# Nanobody variants against a DUF4325 domain-containing protein

The target is a DUF4325 domain-containing protein from unclassified Elusimicrobiota.

Target sequence: MTSSDGIKTQLKIKDLCGRSTVTRQDGKKVYRVIIKHWDKVDRIEVDFGNLTIASVSFLDEAVGQLALRYTRNEFASKIKLCRITHRDKRLLNDIITSRYRQRRKKNRI

Starting nanobody (the binder), numbered sequentially along the chain: QVQLQESGGGLVQAGGSLKLSCTASGLTFSNYAMGWFRQIARKKREFVASITAGSFITNYLDSVKGRFIISRDDAKNTLYLQMNSLKPEDTAVYYCAAGTRPYDGVSLSTVAYWGQGTQVTVSS

This is the structural model for those sequences.
């Protein structure tokens, strides 16, 4: 009945970073773009297509650090992961879980 | 002089496809966010899709997501909109737009330059 036409955003990591093998600094760049757009759009589809992720530090810097800034509900409503390998998704999920534990220790007040 | 020239509009049957092009001149195309807007008869002009400089963010109106694909070719100074599974409600004048914020979406308030528009008519 009621239609809510929102804006769907796709962030293509390879195009942002300009290379297939991504670094820790590339992860920081991805993070900055995500937070800059966070309140401007309904959802961000983070597209991992055509990447080689050799280091978990990229996954943590790009996406994992969002858990320190946003709640689980905020993250789940805003972020959708696209074209991420099963291996990298499992690694990222472990990182995110660890960051939520870290956040709870800091924010017990 | 900055010019945005749309092409590729026309008449198509429902369920069909069209590909719009917008060729830019008089600007450094690769430094602009680009977008498509449409004006449906007796309605306000509405956002359809946008793509940032560097092509790393694309934005879509929810009702066209999955049917429309925005892209750009910076070597040809050309913006594209592939429109698939067209419906009669997609009938509109489609406008190319260049935005002042290269790495953000394009909104009506951030458009620096407009094209003249191209008519898309989808028959039932």
């Amino acid at each position: 009945m009621t239609s809510s036409d929102g804006i769907k955003t796709q962030l293509k990591i390879k195009d942002l970073c300009g290379r297939s093998t991504v670094t820790r600094q590339d992860g920081k760049k991805v993070y900055r773009v995500i937070i800059k757009h966070w309140d401007k759009v309904d959802r961000i589809e983070v597209d991992f297509g055509n990447l080689t992720i050799a280091s978990v530090s990229f996954l943590d810097e790009a996406v994992g650090q969002l858990a320190l800034r946003y709640t689980r509900n905020e993250f789940a409503s805003k972020i959708k992961l696209c074209r991420i390998t099963h291996r990298d998704k499992r690694l990222l999920n472990d990182i995110i879980t660890s960051r939520y534990r870290q956040r709870r220790k800091k924010n017990r007040i | 002089q900055v010019q945005l020239q749309e092409s590729g509009g026309g008449l198509v049957q429902a369920g069909g496809s069209l590909k719009l092009s917008c060729t830019a001149s008089g600007l450094t195309f690769s430094n602009y966010a680009m977008g498509w807007f449409r004006q449906i008869a007796r309605k306000k002009r509405e956002f359809v899709a946008s793509i940032t400089a560097g092509s790393f963010i694309t934005n879509y109106l929810d009702s066209v997501k999955g049917r429309f694909i925005i892209s750009r070719d910076d070597a040809k100074n050309t913006l594209y909109l592939q429109m698939n599974s067209l419906k009669p409600e997609d009938t509109a004048v489609y406008y190319c737009a260049a935005g002042t914020r290269p790495y953000d979406g394009v909104s009506l308030s951030t458009v620096a330059y407009w094209g003249q528009g191209t008519q898309v008519t989808v028959s039932s």

All structures and binding outcomes here are predictions from modeled complexes, not measurements.

## G54R

Problem: How does G54R compare with the starting design in predicted affinity?

Solution: It falls short in the prediction. Neither binder settles into a reliable pose, so contacts cannot explain the effect of this CDR2 arginine. The starting design stays.

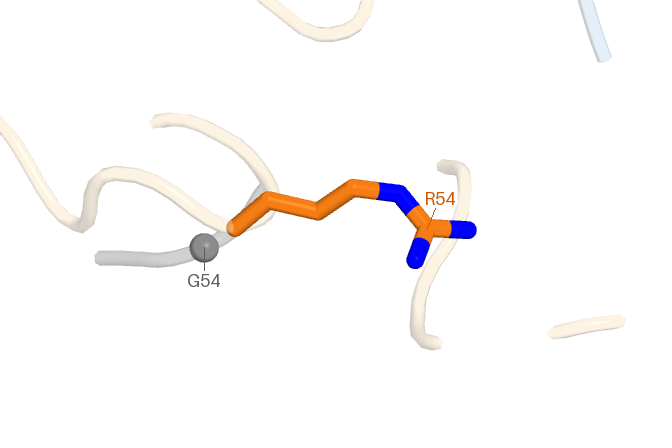
G54R, with no target residue close enough to draw; close-ups show old side chains in gray, new ones in orange and target residues in blue. Each close-up shows one of several predicted models, with close polar atoms joined by dashes; the text counts only contacts that most of the models share.

## I57P

Problem: Would I57P be preferred over the starting design?

Solution: No, the starting design is predicted to bind better and is kept. Proline restricts the CDR2 backbone, but without a dependable pose for either binder, the cause is unknown.

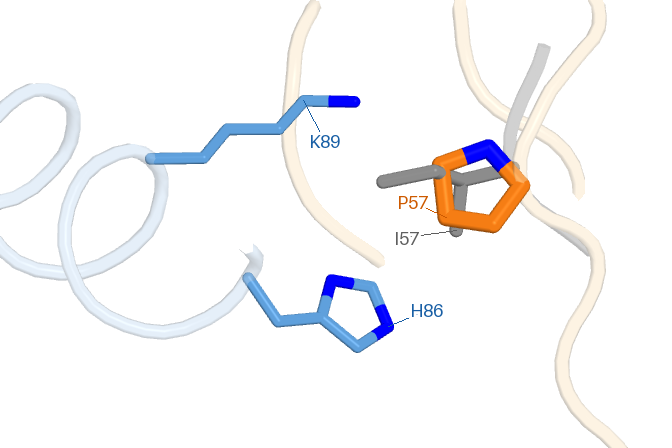
I57P with target H86 and K89.

## R101N+G105L

Problem: What happens to modeled binding with R101N+G105L?

Solution: It increases, and this becomes the best design so far. A credible pose emerges, although neither new CDR3 residue holds a lasting target contact. Removing a positive charge near target lysines or stiffening the loop might help; the two effects cannot be separated.

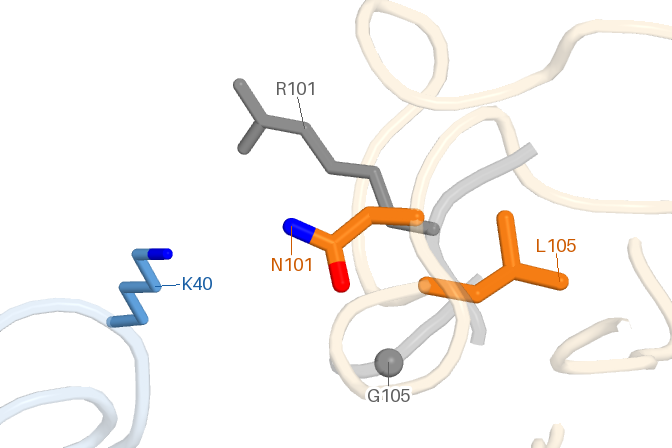
R101N+G105L with target K40.

## D104G

Problem: A colleague expects D104G to bind more poorly than the best design so far. Do the predictions agree?

Solution: Yes, by a wide margin, so it is dropped. In CDR3, D104 rests against target K40 and forms a salt bridge with it. With glycine, the pose becomes uncertain, perhaps because the loop both loses an anchor and gains flexibility.

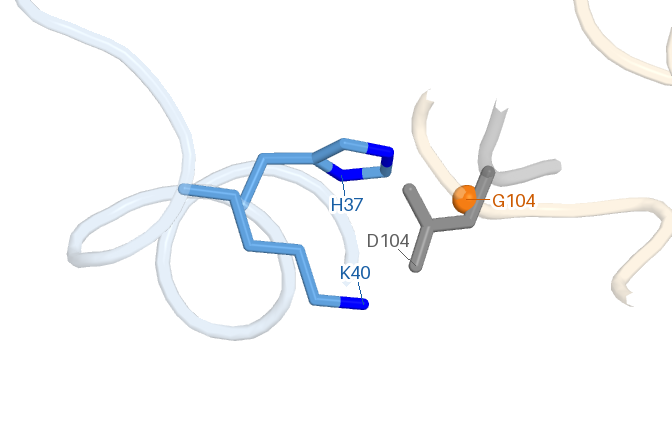
D104G with target H37 and K40.

## F56Y+V106Q

Problem: How does F56Y+V106Q compare with the best design so far?

Solution: Its predicted affinity falls far short, and it is discarded. In CDR2, F56 shares a backbone hydrogen bond with target K12 and lies against target D15 and L16, while V106 in CDR3 contacts target I7. The variant has no reliable pose. Polar glutamine may suit I7 poorly, but neither mutation is tested alone here.

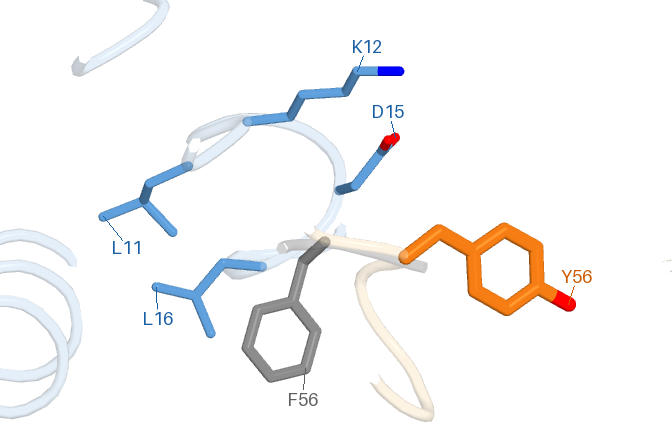
F56Y with target L11, K12, D15 and L16.

## G54Y+D104W+V106M

Problem: Would G54Y+D104W+V106M be preferred for engaging the target?

Solution: No, the best design so far is predicted to bind much better and stays. Binder G54 has no stable contact, D104 pairs with target K40, and V106 meets target I7. All three side chains grow, the negative charge disappears, and the pose is no longer dependable. Crowding or the missing salt bridge could be responsible.

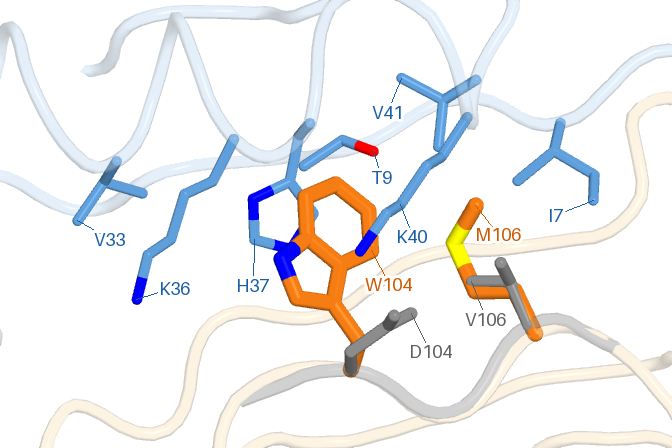
D104W+V106M with target I7, T9, V33, K36, H37, K40 and V41.

## S55P

Problem: What does introducing S55P do to binding?

Solution: Predicted binding drops sharply, and the mutation is left out. Binder S55 only grazes target D15, yet proline leaves the pose unresolved. Its rigid ring may distort CDR2 right beside F56 and its backbone bond to target K12.

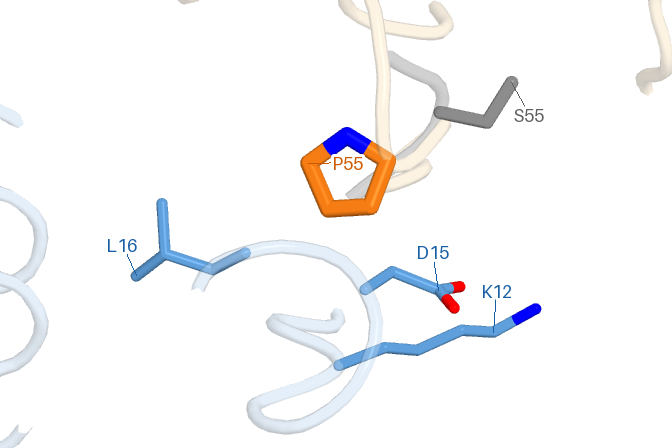
S55P with target K12, D15 and L16.

## I57Q+Y103G

Problem: Is it true that I57Q+Y103G binds more poorly than the best design so far?

Solution: Yes, much more poorly in the model, so neither mutation is kept. Binder I57 nestles against target L11, V33 and H37, and the backbone of Y103 in CDR3 hydrogen-bonds to H37. No trustworthy pose remains. Glutamine may be too polar for this largely hydrophobic patch, and glycine may loosen CDR3.

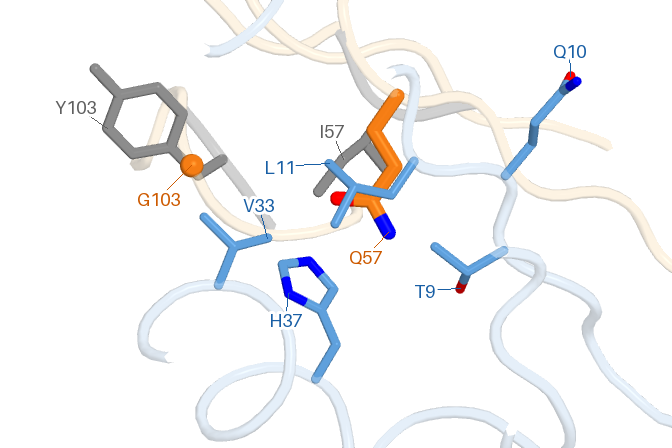
I57Q+Y103G with target T9, Q10, L11, V33 and H37.

## G54R with R101N+G105L in place

Problem: How does G54R compare with the best design so far on this background?

Solution: It outperforms that design in predicted affinity and is carried forward. Neither glycine nor arginine has a steady target contact. Elsewhere, binder K65 gains contact with target Q10 and V106 with target K40, while F56 loses its hold on target K12, D15 and L16. The benefit seems indirect and, given the first G54R result, dependent on background.

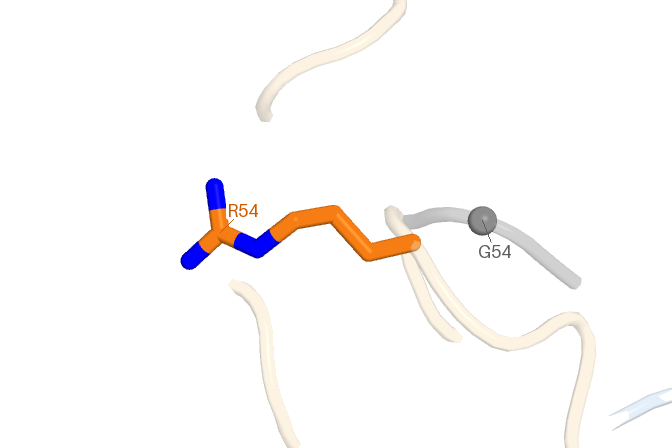
G54R, with no target residue close enough to draw.

## I57V+L108E+T110D

Problem: Would I57V+L108E+T110D be preferred over the best design so far?

Solution: Yes, it is predicted to bind better, and all three mutations are kept. The smaller V57 preserves contact with target V33. In CDR3, position 108 has no lasting contact before or after, but D110 makes a salt bridge to target K40 that threonine could not. Binder D104 also gains contact with target H37. Added negative charge plausibly suits this lysine-bearing helix, though no single mutation can take the credit.

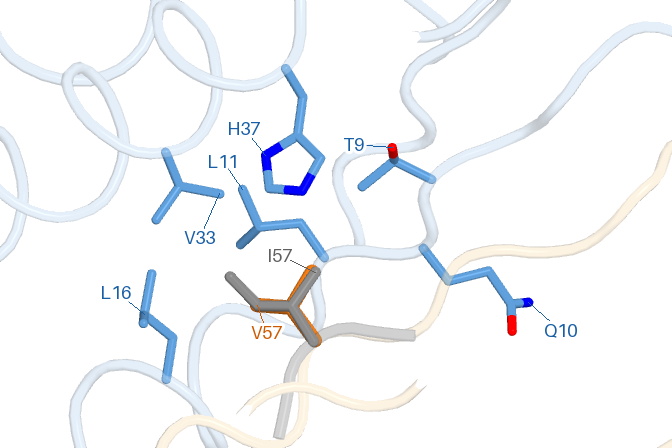
I57V with target T9, Q10, L11, L16, V33 and H37.

## Y103I

Problem: What happens to binding with Y103I?

Solution: Computed binding decreases, so Y103 stays. Both side chains lie against target K36, but binder D104 loses contact with target H37, V106 leaves target K40, and the D110 salt bridge to K40 breaks. Tyrosine may help arrange the loop in this particular design.

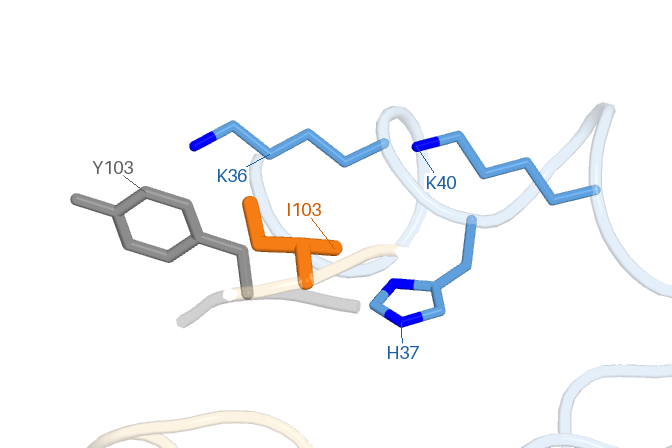
Y103I with target K36, H37 and K40.

## T28N

Problem: A colleague thinks T28N weakens binding. Is that so?

Solution: No, predicted binding is comparable, and T28 is retained. Neither residue at this CDR1 position makes a steady target contact, which probably explains why the swap matters little.

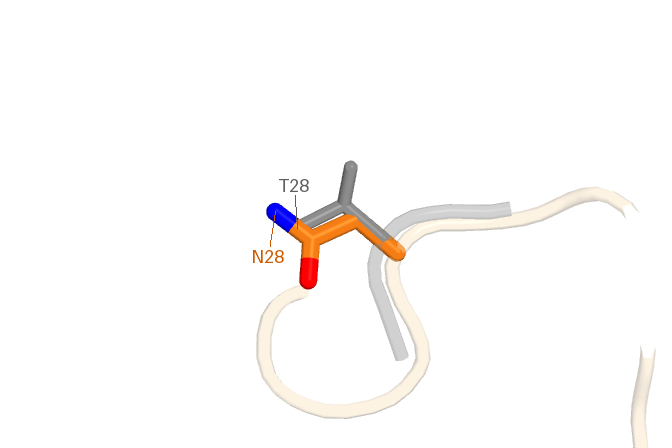
T28N, with no target residue close enough to draw.

## P102G

Problem: How does P102G compare with the best design so far?

Solution: It matches that design closely in predicted affinity and is not adopted. Neither CDR3 residue engages the target consistently. Binder D104 loses its packing against target H37 and K40, and D110 its salt bridge to K40. These losses do not show in the outcome, a warning against treating any one contact as decisive.

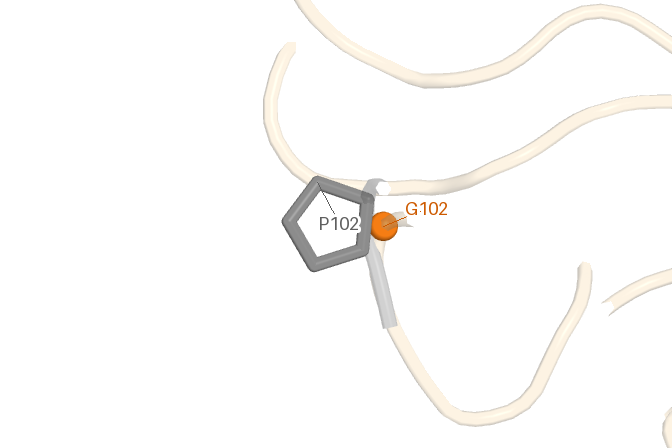
P102G, with no target residue close enough to draw.

## F56Y

Problem: Would F56Y alone be preferred for engaging the target?

Solution: No, neither is predicted to bind better, so F56 stays. In this design it merely brushes target D15, and tyrosine makes no lasting contact. That points toward V106Q as the trouble in F56Y+V106Q, but only tentatively, since F56 is more closely engaged in that earlier background.

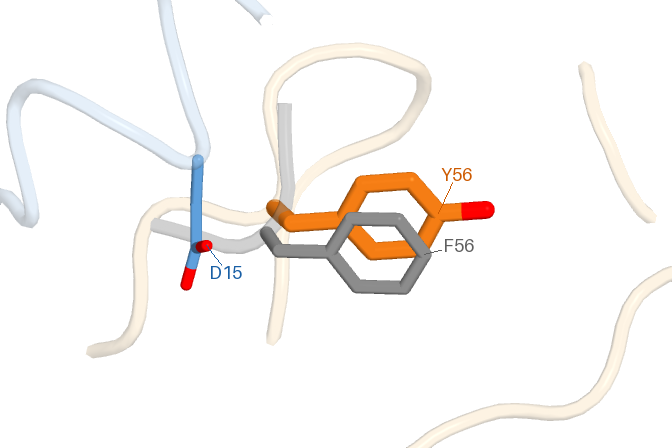
F56Y with target D15.

## S55N+T58V+D104S

Problem: What does S55N+T58V+D104S do to binding?

Solution: Modeled binding stays put, and the set is not adopted. Binder position 55 trades packing on target L16 for glancing contact with target K12 and D15. In CDR2, V58 keeps the backbone bond to target Q10 but loses threonine's additional hydrogen bond. S104 still meets target K36 but gives up H37, K40 and the salt bridge, while binder V57 gains target L11. Aspartate at 104 thus appears dispensable here, perhaps because D110 now offers K40 another partner.

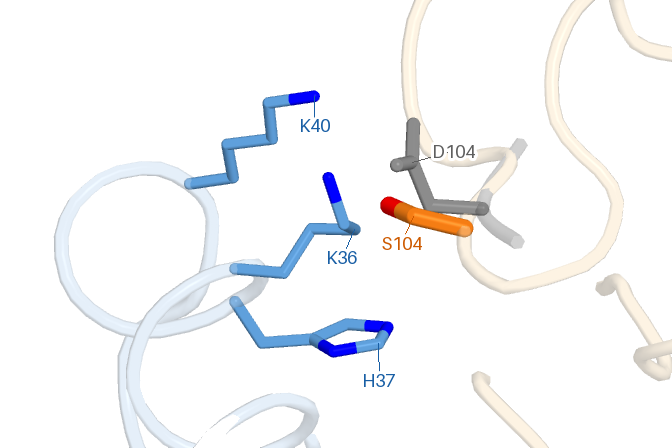
D104S with target K36, H37 and K40.

## A53R

Problem: Is it true that A53R binds more poorly than the best design so far?

Solution: No, it is predicted to bind far more strongly and is carried forward. Neither alanine nor arginine at this CDR2 position holds a target contact. However, binder R54 now hydrogen-bonds to the backbone of target L16, and F56 regains its backbone bond with target K12, suggesting that CDR2 seats better. The gain comes despite binder D104 losing its packing on target K40 and framework E46 approaching the like-charged target D5.

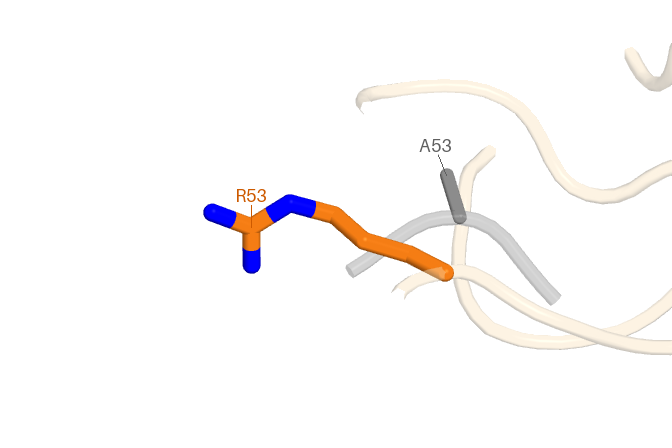
A53R, with no target residue close enough to draw.

## Y103I with A53R in place

Problem: How does Y103I compare with the best design so far on this background?

Solution: The two match closely in predicted affinity, and Y103 stays. Isoleucine keeps the contact with target K36 and adds target V33, while binder D104 loses a salt bridge to K36. These changes may offset each other, or a better seated CDR2 may make the tyrosine less important.

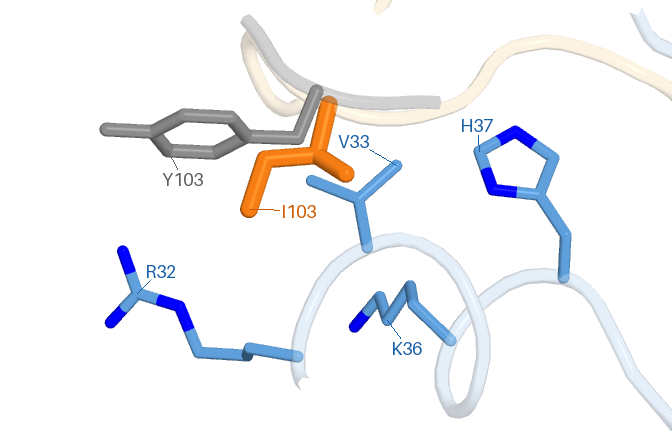
Y103I with target R32, V33, K36 and H37.

## S55A+V57I

Problem: Would S55A+V57I be preferred over the best design so far?

Solution: No, its predicted binding is much weaker, and it is discarded. Binder position 55 skims target K12 and D15 either way, and I57 adds target V33 to valine's contacts with L11 and H37. Yet binder R54 loses its bond to target L16, and D104 its salt bridge to target K36. The extra bulk or the missing hydroxyl may shift CDR2; the pair does not reveal which.

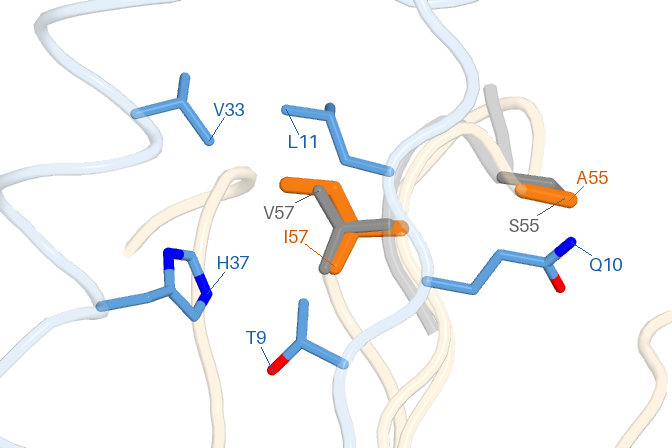
S55A+V57I with target T9, Q10, L11, V33 and H37.

## R54I+N101Y+D104N

Problem: What happens to binding with R54I+N101Y+D104N?

Solution: Predicted binding falls steeply, and none of the three is kept. Binder R54 bonds to the backbone of target L16, N101 lightly touches target K36, and D104 bridges target K36 and K40 while resting on H37. The variant has no reliable pose. Isoleucine's side chain cannot hydrogen-bond, tyrosine adds bulk and asparagine lacks charge, so any of them could contribute.

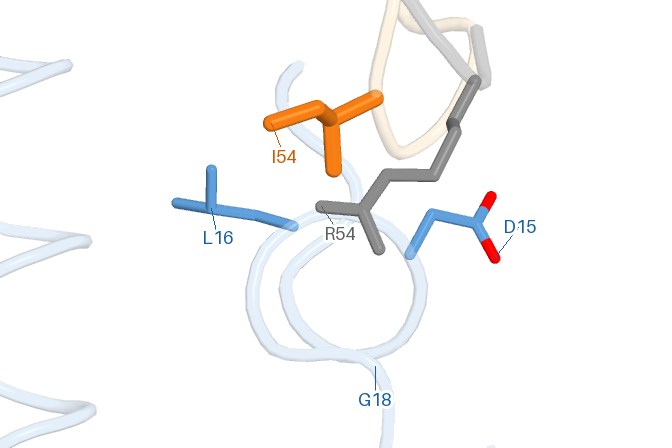
R54I with target D15, L16 and G18.

## What this target wants from a binder

The best design overall carries A53R+G54R+I57V+R101N+G105L+L108E+T110D and is predicted to bind far better than the start, with a confidently modeled interface.

Final sequence: QVQLQESGGGLVQAGGSLKLSCTASGLTFSNYAMGWFRQIARKKREFVASITRRSFVTNYLDSVKGRFIISRDDAKNTLYLQMNSLKPEDTAVYYCAAGTNPYDLVSESDVAYWGQGTQVTVSS

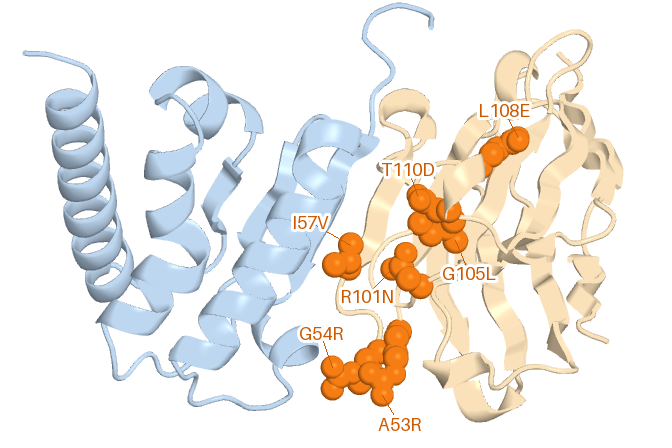
The final complex, with the target in pale blue, the binder in pale orange and side chains that differ from the start as orange spheres.

The predictions favor a binder whose CDR2 and adjoining framework run along the target's N-terminal strand. Binder F56, T58, Y60 and D62 make backbone hydrogen bonds with target K12, Q10, K8 and G6, respectively. Binder F47 and N59 cover target I7, N59 hydrogen-bonds to target T9, and D62 forms a salt bridge with target K8.

Within CDR2, the models favor arginine at 53, apparently for an indirect effect, and at 54, where it reaches the target L16 backbone. An aromatic residue at 56 lies against target D15 and L16, and a compact hydrophobic valine at 57 fits target L11 and H37.

In CDR3, the favored design answers target K36 and K40 with acidic D104 and D110, although individual salt bridges can be lost without a predicted penalty. Binder Y103 rests on K36, and hydrophobic V106 contacts target I7 and K40.

The predictions argue against proline at binder 55 or 57 and glycine at 104. Polar replacements at 57 or 106, bulky ones at 104, and S55A+V57I also fare badly, though only as combinations. Because G54R and Y103I each give different outcomes on different backgrounds, a mutation is best judged in the design that will carry it.